# Fitting an antibody Fv to ribosome-binding factor A

The site on this alphaproteobacterial ribosome-binding factor A poses a problem of mixed chemistry. Its largely helical surface sets aliphatic and aromatic side chains among lysines and carboxylates, so a binder must cover greasy patches while accommodating charges of both signs. All structures and binding outcomes here are computed, and none has been measured.

Target sequence: MPVLKLYKDKNIDCKIDLVLIEDYLIKIMNAELNAKFENCQIIWITTEIFKSEYKIYGELLLRKNENRTNLIKNNFLNKIGKKLSKSFSTNIRLRSFSIKDELINAAQIKLGEDDDR

Starting Fv: VH: EVQLQESGPSLVKPSQTLSLTCSVTGDDYDWPEYSWIRKFPGNKLEYMGYILEDDHKYYHPSLKSRISITRDTSKNQYYLQLNSVTTEDTATYYCARELLIYWGQGTSVTVSS VL: DIVLTQSPATLSVTPGDSVSLSCRASQSVSNRLHWYQQKSHESPRLLIKYVSKSASGIPSRFSGSGSGTDFTLSINSVETEDFGMYFCQQGLGQPETFGGGTKLEIK

Structure prediction before any mutation:
């Protein structure tokens, strides 16, 4: 973590290259959330968003961190929200969720590592 | 059209501080990242660091103890300060913008007694 | 740091030849691999961004390919104006790093 999930309506397009946006967002996560570059993940989900003026919906998953105040998180959400809203010319809604470490379980499986032995 | 121009001294003595300015002219920018890169004799390029719109900075770990990148948005200028220089800091210094899409002309700096 | 290894160090060709320049990363850089040209007494110029996307105003004889750790810049029918240094650069890992360069020179 952080993990930023971005749900995008299938009928909107970005004015600029998505990879450029991703690279900028990772730098902002490092700068404003003190996240390590290697721990930042951005996931795009193209879907249909019905009955909403917000054609981008984002969820930010964070580990709970005492040094990340609500002010820090709100400023981050507002900053990236303005950037994304401009880049896609649409309304955006963002939420962040801070999860205590003891509530997180994880596995990382790499294809082709030695499990045939 | 966006143009970047580096300026500063071409000769700096060892142990002194190198101070360079990047002056930017042209249209308004949507991607507020400025970077400093240097090219050593022998064509080796080193990415030194960057500054974002909110004055958030990243520095190369090997330079972190002696580098400072700052800006003055009212003058549209970006600054590099490198403390305690040695002859190994002799290089051509470039500023770059927008994820290294726009580069300045470069300024040659020699560190010599 | 992510090390980018460029080969060959020097490539001597006759105008009209087609060439390939190699860049190998010490670990995956995803698609954050870019190519720059630097002619004598000039600043670097972006040729190819994100592995295979041509920068604005770049001739079609330049193309890029590869993925992960293994990348290639291709120049189809080299012109006299193409001689100079070529650098790859990765923008995924911090610090961002450059390859050591390939010098393209006239045979």
């Amino acid at each position: 973590m952080p993990v930023l999930k971005l749900y995008k309506d299938k009928n909107i397009d970005c004015k600029i290259d998505l990879v450029l946006i991703e690279d900028y967002l990772i730098k902002i996560m490092n700068a404003e959330l003190n996240a390590k570059f290697e721990n930042c993940q951005i996931i795009w989900i193209t879907t249909e968003i019905f009955k909403s003026e917000y054609k981008i919906y984002g969820e930010l998953l964070l580990r709970k961190n005492e040094n990340r105040t609500n002010l820090i998180k709100n400023n981050f959400l507002n900053k990236i929200g303005k950037k994304l809203s401009k880049s896609f010319s649409t309304n955006i809604r963002l939420r962040s969720f801070s999860i205590k470490d003891e509530l997180i379980n994880a596995a990382q499986i790499k294809l082709g590592e030695d499990d045939d032995r | 059209e966006v143009q970047l121009q580096e300026s500063g001294p071409s000769l700096v003595k060892p142990s002194q501080t190198l101070s360079l300015t990047c002056s930017v002219t042209g249209d308004d920018y949507d991607w507020p990242e400025y970077s400093w890169i240097r090219k050593f004799p022998g064509n080796k390029l080193e990415y030194m660091g960057y500054i974002l719109e909110d004055d958030h900075k990243y520095y190369h770990p090997s330079l972190k103890s002696r580098i400072s990148i700052t800006r003055d948005t009212s003058k549209n200028q970006y600054y590099l300060q490198l403390n305690s220089v040695t002859t190994e800091d002799t290089a051509t210094y470039y500023c770059a913008r927008e994820l290294l899409i726009y580069w300045g002309q470069g300024t040659s700096v020699t560190v010599s007694s | 740091d992510i090390v980018l290894t460029q080969s060959p160090a020097t490539l001597s060709v006759t105008p009209g030849d087609s060439v390939s320049l190699s860049c190998r990363a010490s670990q995956s850089v995803s698609n954050r691999l870019h190519w720059y040209q630097q002619k004598s007494h000039e600043s670097p110029r972006l040729l190819i961004k994100y592995v295979s996307k041509s920068a604005s105003g770049i001739p079609s004889r330049f193309s890029g390919s590869g993925s992960g750790t293994d990348f290639t810049l291709s120049i189809n029918s080299v012109e006299t104006e193409d001689f100079g240094m070529y650098f790859c650069q990765q923008g995924l890992g911090q610090p961002e790093t450059f390859g050591g360069g390939t010098k393209l020179e006239i045979k």

Numbering runs sequentially along each chain. Binder residues carry the prefix VH or VL, and residues without a prefix belong to the target. Each trial modifies the baseline, the best design so far.

## Trial 1: VH H56N, VH Y58E and VL R32F

Under these changes, the interface is predicted to weaken. In the baseline, VH H56 lies against A31 and E32, VH Y58 meets F37, and VL R32 forms salt bridges with E22 and D23. The variant has no reliable pose, so the loss cannot be traced to any one change.

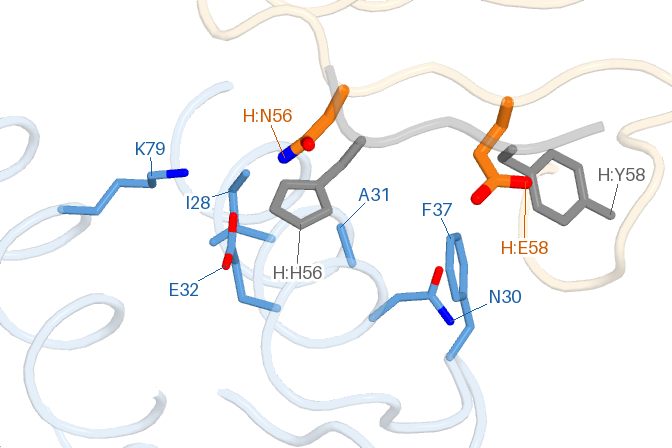
VH H56N and VH Y58E near A31, E32 and F37, with old side chains gray, new ones orange and target residues blue. Only one of the repeated predictions is pictured each time, with dashes for its possible hydrogen bonds; the text follows the consensus of the predictions, so the two can differ.

## Trial 2: VH Y58I

The bottom line on VH Y58I is poorer predicted binding. The tyrosine in CDR-H2 rests against F37, whereas with isoleucine the complex cannot be placed confidently. A short, branched side chain may be a poor substitute for an aromatic face here.

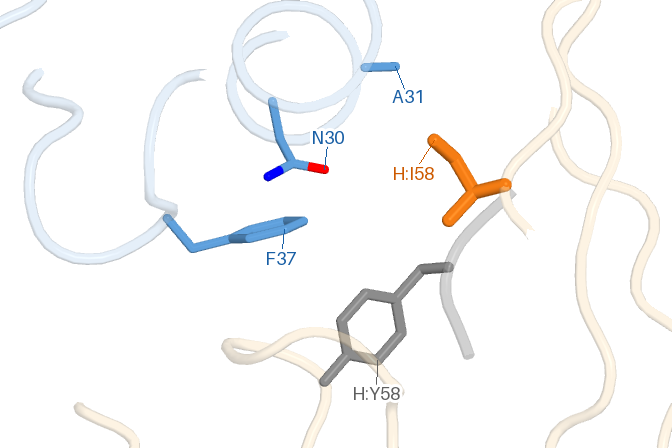
VH Y58I beside N30, A31 and F37.

## Trial 3: VL Q94W

In simulations, the VL Q94W variant is predicted to bind less favorably than the baseline. The glutamine in CDR-L3 also touches F37. Tryptophan may be too bulky, but without a dependable pose that remains a guess.

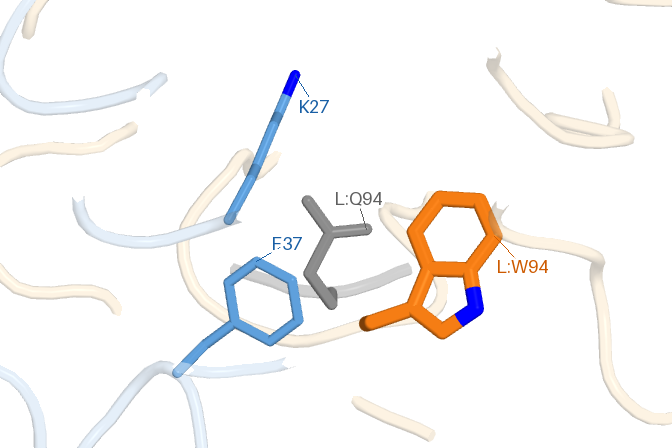
VL Q94W with K27 and F37.

## Trial 4: VH D54E

With VH D54E, the predicted interface becomes much stronger. The aspartate in CDR-H2 pairs with K79 but sits close to the like charge of E32. Glutamate instead forms a salt bridge with K83 and a hydrogen bond to Y24, while VH W31 in CDR-H1 gains contact with L25 and L84 and a hydrogen bond to S87. The extra methylene probably lets the carboxylate escape repulsion and reach better partners. This variant becomes the baseline.

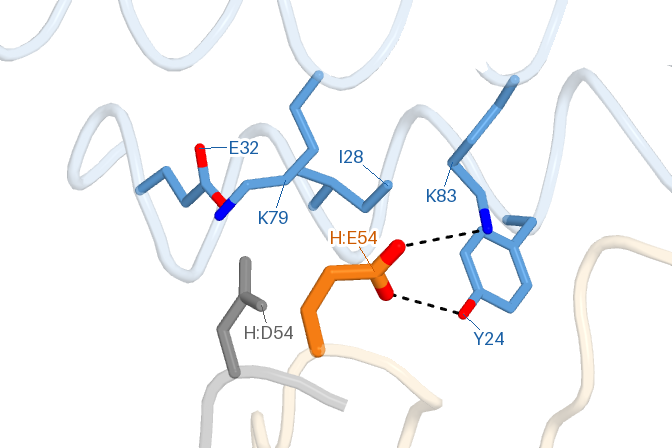
VH D54E among Y24, E32, K79 and K83.

## Trial 5: VH E33I and VH E98D

The net result of this pair is improved predicted binding. VH I33 in CDR-H1 gives up the glutamate's salt bridge with K27 and lies against both Y24 and K27, plausibly suiting the ring and the lysine's aliphatic stem. In CDR-H3, VH D98 grazes L20, where the glutamate had no steady contact. Neither change can be credited alone, and both are carried forward.

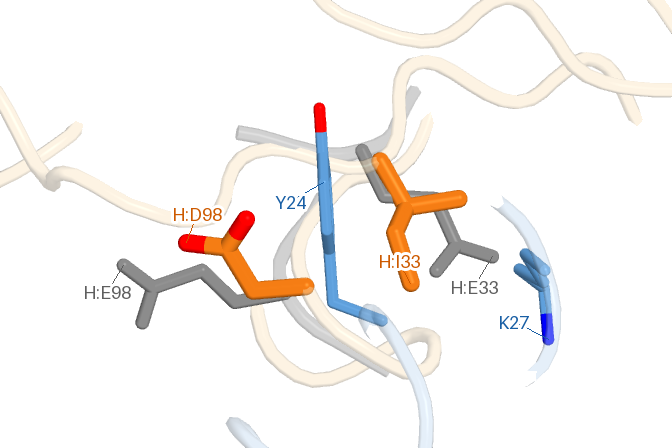
VH E33I and VH E98D with Y24 and K27.

## Trial 6: VH Y29H

The modelled VH Y29H variant binds more favorably than the baseline. By now the tyrosine in CDR-H1 touches I16 and L20, and histidine retains only I16. However, VH W31 gains contact with both, and VH D98 settles against L20. The smaller ring may leave its neighbors more room. The change is kept.

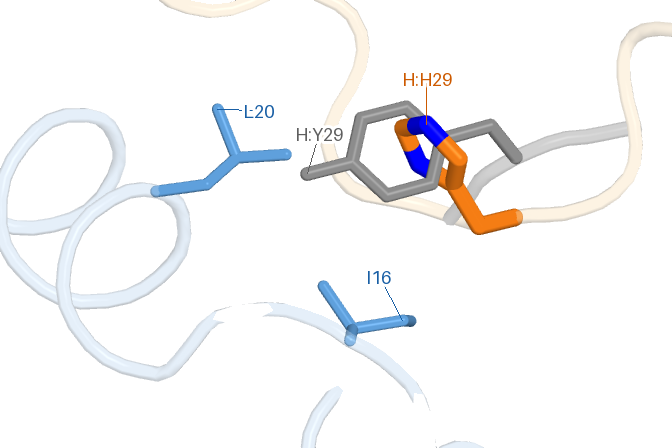
VH Y29H beside I16 and L20.

## Trial 7: VH W31F and VH L52S

Under these changes, the interface is expected to become much weaker. Phenylalanine keeps much of the tryptophan's hydrophobic patch but loses L25, L84 and the hydrogen bond to S87, for which it has no donor. In CDR-H2, VH L52 covers Y24, K27 and I28, whereas serine only brushes E32. Both changes shed nonpolar contact, and either could drive the loss.

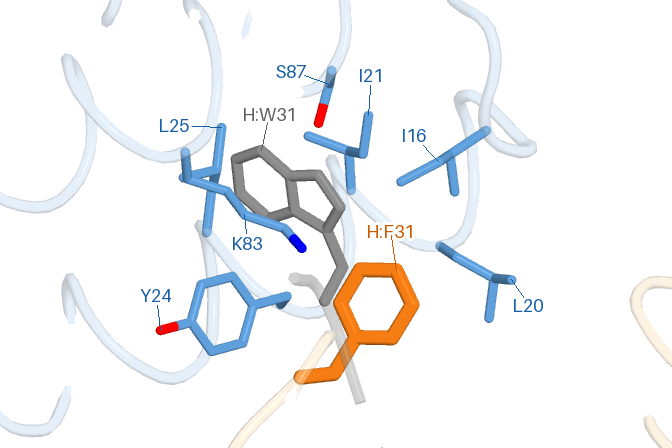
VH W31F among I16, L20, I21, Y24, L25, K83 and S87.

## Trial 8: VH L52W and VH D98G

The verdict on this pair is far poorer predicted binding. VH W52 retains Y24 and I28 but loses K27, and VH G98 gives up L20, only skimming Y24. VH H29 leaves I16, and VH W31 leaves both I16 and L20. The pair appears to pull CDR-H1 off that end of the hydrophobic patch.

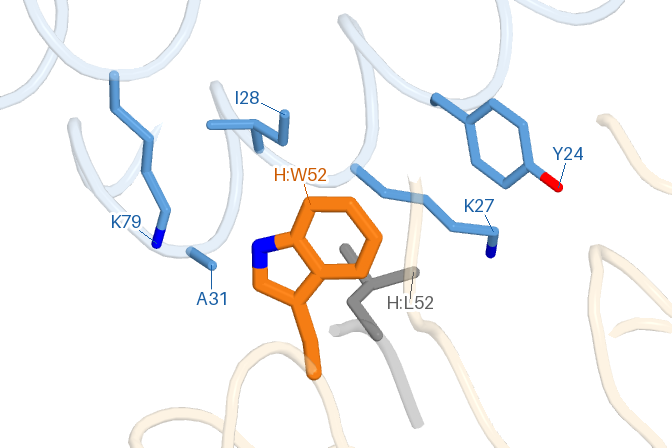
VH L52W near Y24, K27 and I28.

## Trial 9: VL G93S

In simulations, VL G93S is expected to bind about as favorably as the baseline. Neither residue at this CDR-L3 position contacts the target steadily, so the added hydroxyl presumably finds no partner there. The glycine stays.

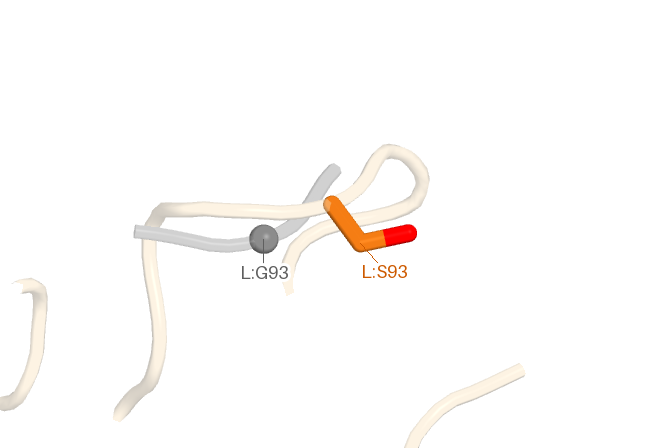
VL G93S, with no target residue close enough to draw.

## Trial 10: VL L92W

With VL L92W, the predicted interface is neither stronger nor weaker. Like the leucine in CDR-L3, the tryptophan makes no lasting target contact, which probably explains why its larger surface adds nothing. The leucine stays.

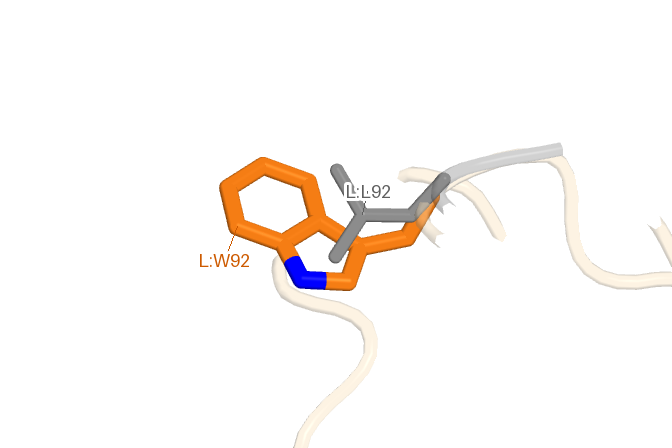
VL L92W, with no target residue within drawing range.

## Trial 11: VH W31E and VL R32M

These changes amount to much poorer predicted binding. VH E31 abandons the tryptophan's hydrophobic patch and barely reaches K83, as one might expect of a carboxylate offered a greasy surface. VL M32 in CDR-L1 loses the arginine's salt bridge with E22, and VH E54 loses its hydrogen bond to Y24. I suspect the tryptophan matters most, but the pair cannot show that.

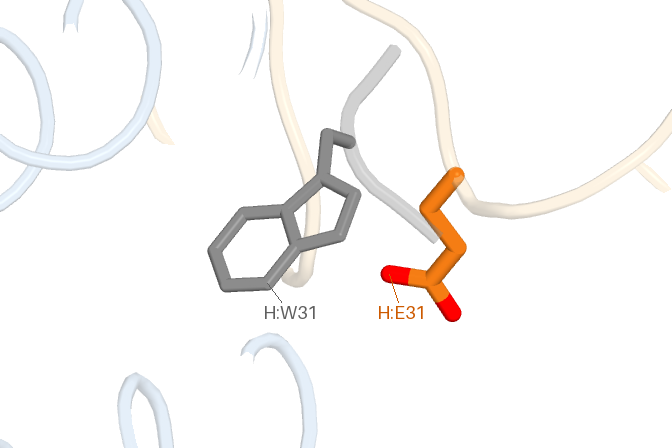
VH W31E, with the old binder laid onto the new pose and no target residue close enough to draw.

## Trial 12: VH E53Q, VH H56D and VL E96Y

In the modelled complex, this variant binds more favorably than the baseline. VL E96 in CDR-L3 pairs with K27 but lies near the like charge of D23, whereas tyrosine hydrogen bonds to both. In CDR-H2, VH Q53 keeps the backbone hydrogen bond to Y24 and trades a salt bridge with K83 for a hydrogen bond. VH D56 still touches A31 and E32, but replaces the histidine's hydrogen bond to E32 with a like charge. Relief near D23 may outweigh that cost, though no change is isolated. All three are carried forward.

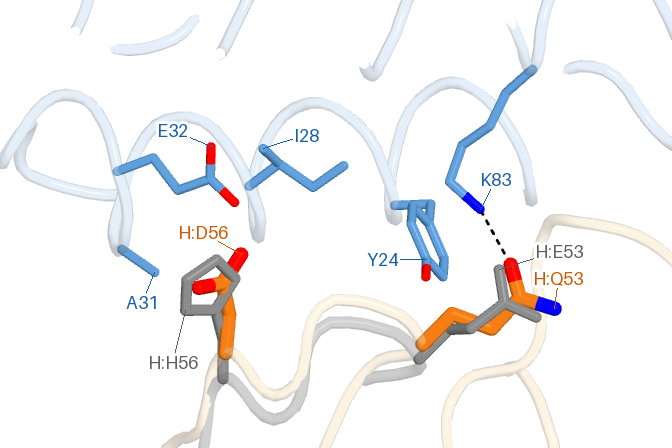
VH H56D and VH E53Q near Y24, A31, E32 and K83.

## Trial 13: VH W31Y, VH P32W and VL R32I

Under these changes, the interface is predicted to weaken greatly. They replace the deeply engaged VH W31, the adjacent proline that just grazes Y24, and the arginine paired with E22. No trustworthy pose emerges, so new contacts cannot explain the result.

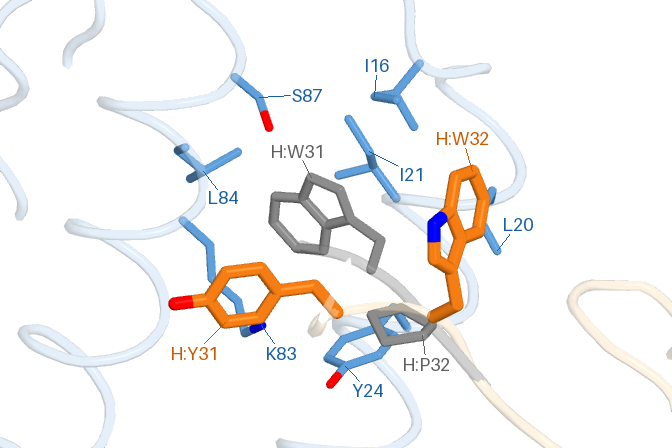
VH W31Y and VH P32W near L20, Y24, K83 and S87, with the variant laid onto the earlier design's pose.

## Trial 14: VH Y34V, VL V51A and VL L92W

The upshot here is that predicted binding is essentially unaffected. None of these positions, in CDR-H1, CDR-L2 and CDR-L3 respectively, holds a steady target contact before or after. VH Y50 gains contact with F37 to no evident benefit, and the baseline stands.

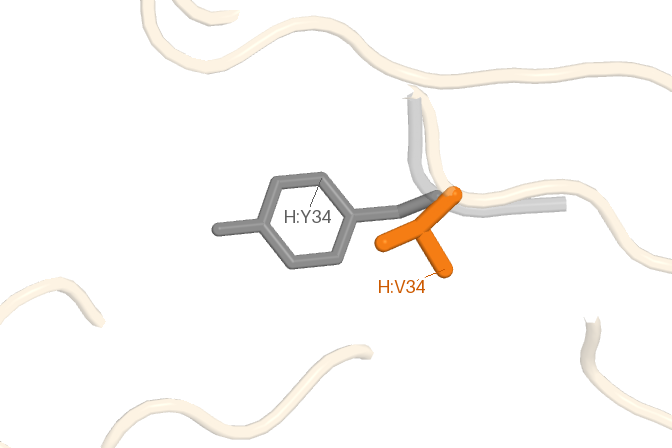
VH Y34V, with no target residue near enough to show.

## Trial 15: VH D56E and VH L99V

This variant is predicted to bind less favorably than the baseline. VH E56 keeps A31 but no longer rests against E32, although their like charges remain close. In CDR-H3, VH L99 spans V19, L20 and D23, while the shorter valine reaches only D23. VH L52 also loses I28. Reduced hydrophobic cover is a plausible cause, though the two changes are not separated.

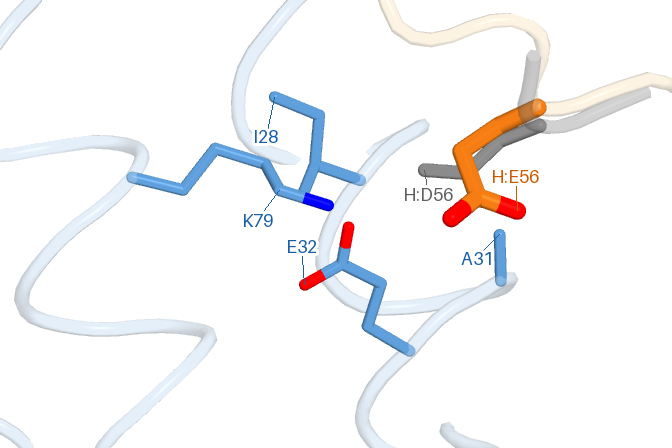
VH D56E near I28, A31, E32 and K79.

## Trial 16: VH Y58W, VL S28K and VL Y96I

With these changes, the predicted interface stays about as strong. VH W58 preserves the aromatic contact with F37. VL K28 in CDR-L1 reaches E113, where serine had no steady partner, while VL I96 loses the hydrogen bonds to D23 and K27. Gains and losses may cancel, or each may matter little. None is kept.

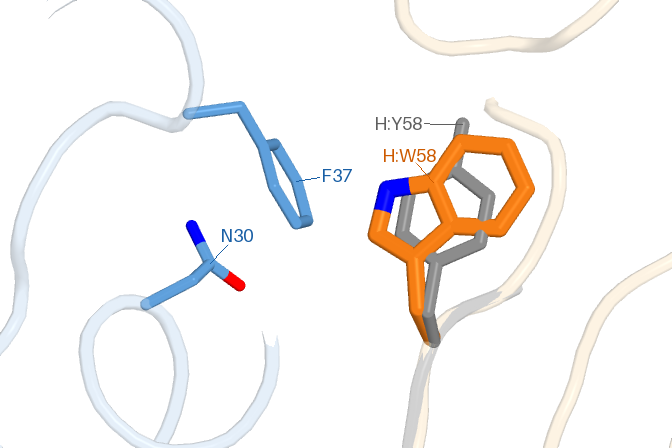
VH Y58W beside N30 and F37.

## The resulting design

The best design comes from trial 12. It carries VH Y29H, VH E33I, VH E53Q, VH D54E, VH H56D, VH E98D and VL E96Y, and is predicted to bind far better than the start, with a confidently modelled interface.

Final Fv: VH: EVQLQESGPSLVKPSQTLSLTCSVTGDDHDWPIYSWIRKFPGNKLEYMGYILQEDDKYYHPSLKSRISITRDTSKNQYYLQLNSVTTEDTATYYCARDLLIYWGQGTSVTVSS VL: DIVLTQSPATLSVTPGDSVSLSCRASQSVSNRLHWYQQKSHESPRLLIKYVSKSASGIPSRFSGSGSGTDFTLSINSVETEDFGMYFCQQGLGQPYTFGGGTKLEIK

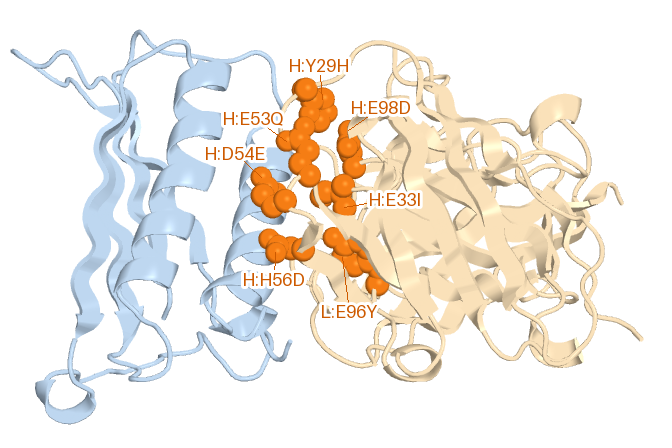
The final complex, with the target pale blue, the binder pale orange and side chains that differ from the start as orange spheres.

## What this target wants

The predictions favor hydrophobic cover centered on L20 and Y24. Tryptophan at VH 31 fills the patch from I16 to L84 and hydrogen bonds to S87. It is supported by isoleucine at VH 33, leucines at VH 52 and VH 99, and an aromatic ring at VH 58 against F37. Much of this evidence comes from combined changes, whereas the predicted gains from glutamate at VH 54 and histidine at VH 29 are each isolated.

Around that core, the models favor polar groups that reach a partner without approaching a like charge: VH E54 and VH Q53 at K83, VH D30 at K86, VL R32 at E22 and, less certainly, VL Y96 between D23 and K27. VH D56 beside E32 remains an unresolved exception.

The predictions argue against replacing VH W31, VH L52 or VL R32, shortening VH L99, removing the ring at VH 58, or putting tryptophan at VL 94. Changes at positions that stay out of contact, such as VL 92 and VL 93, bring no predicted gain.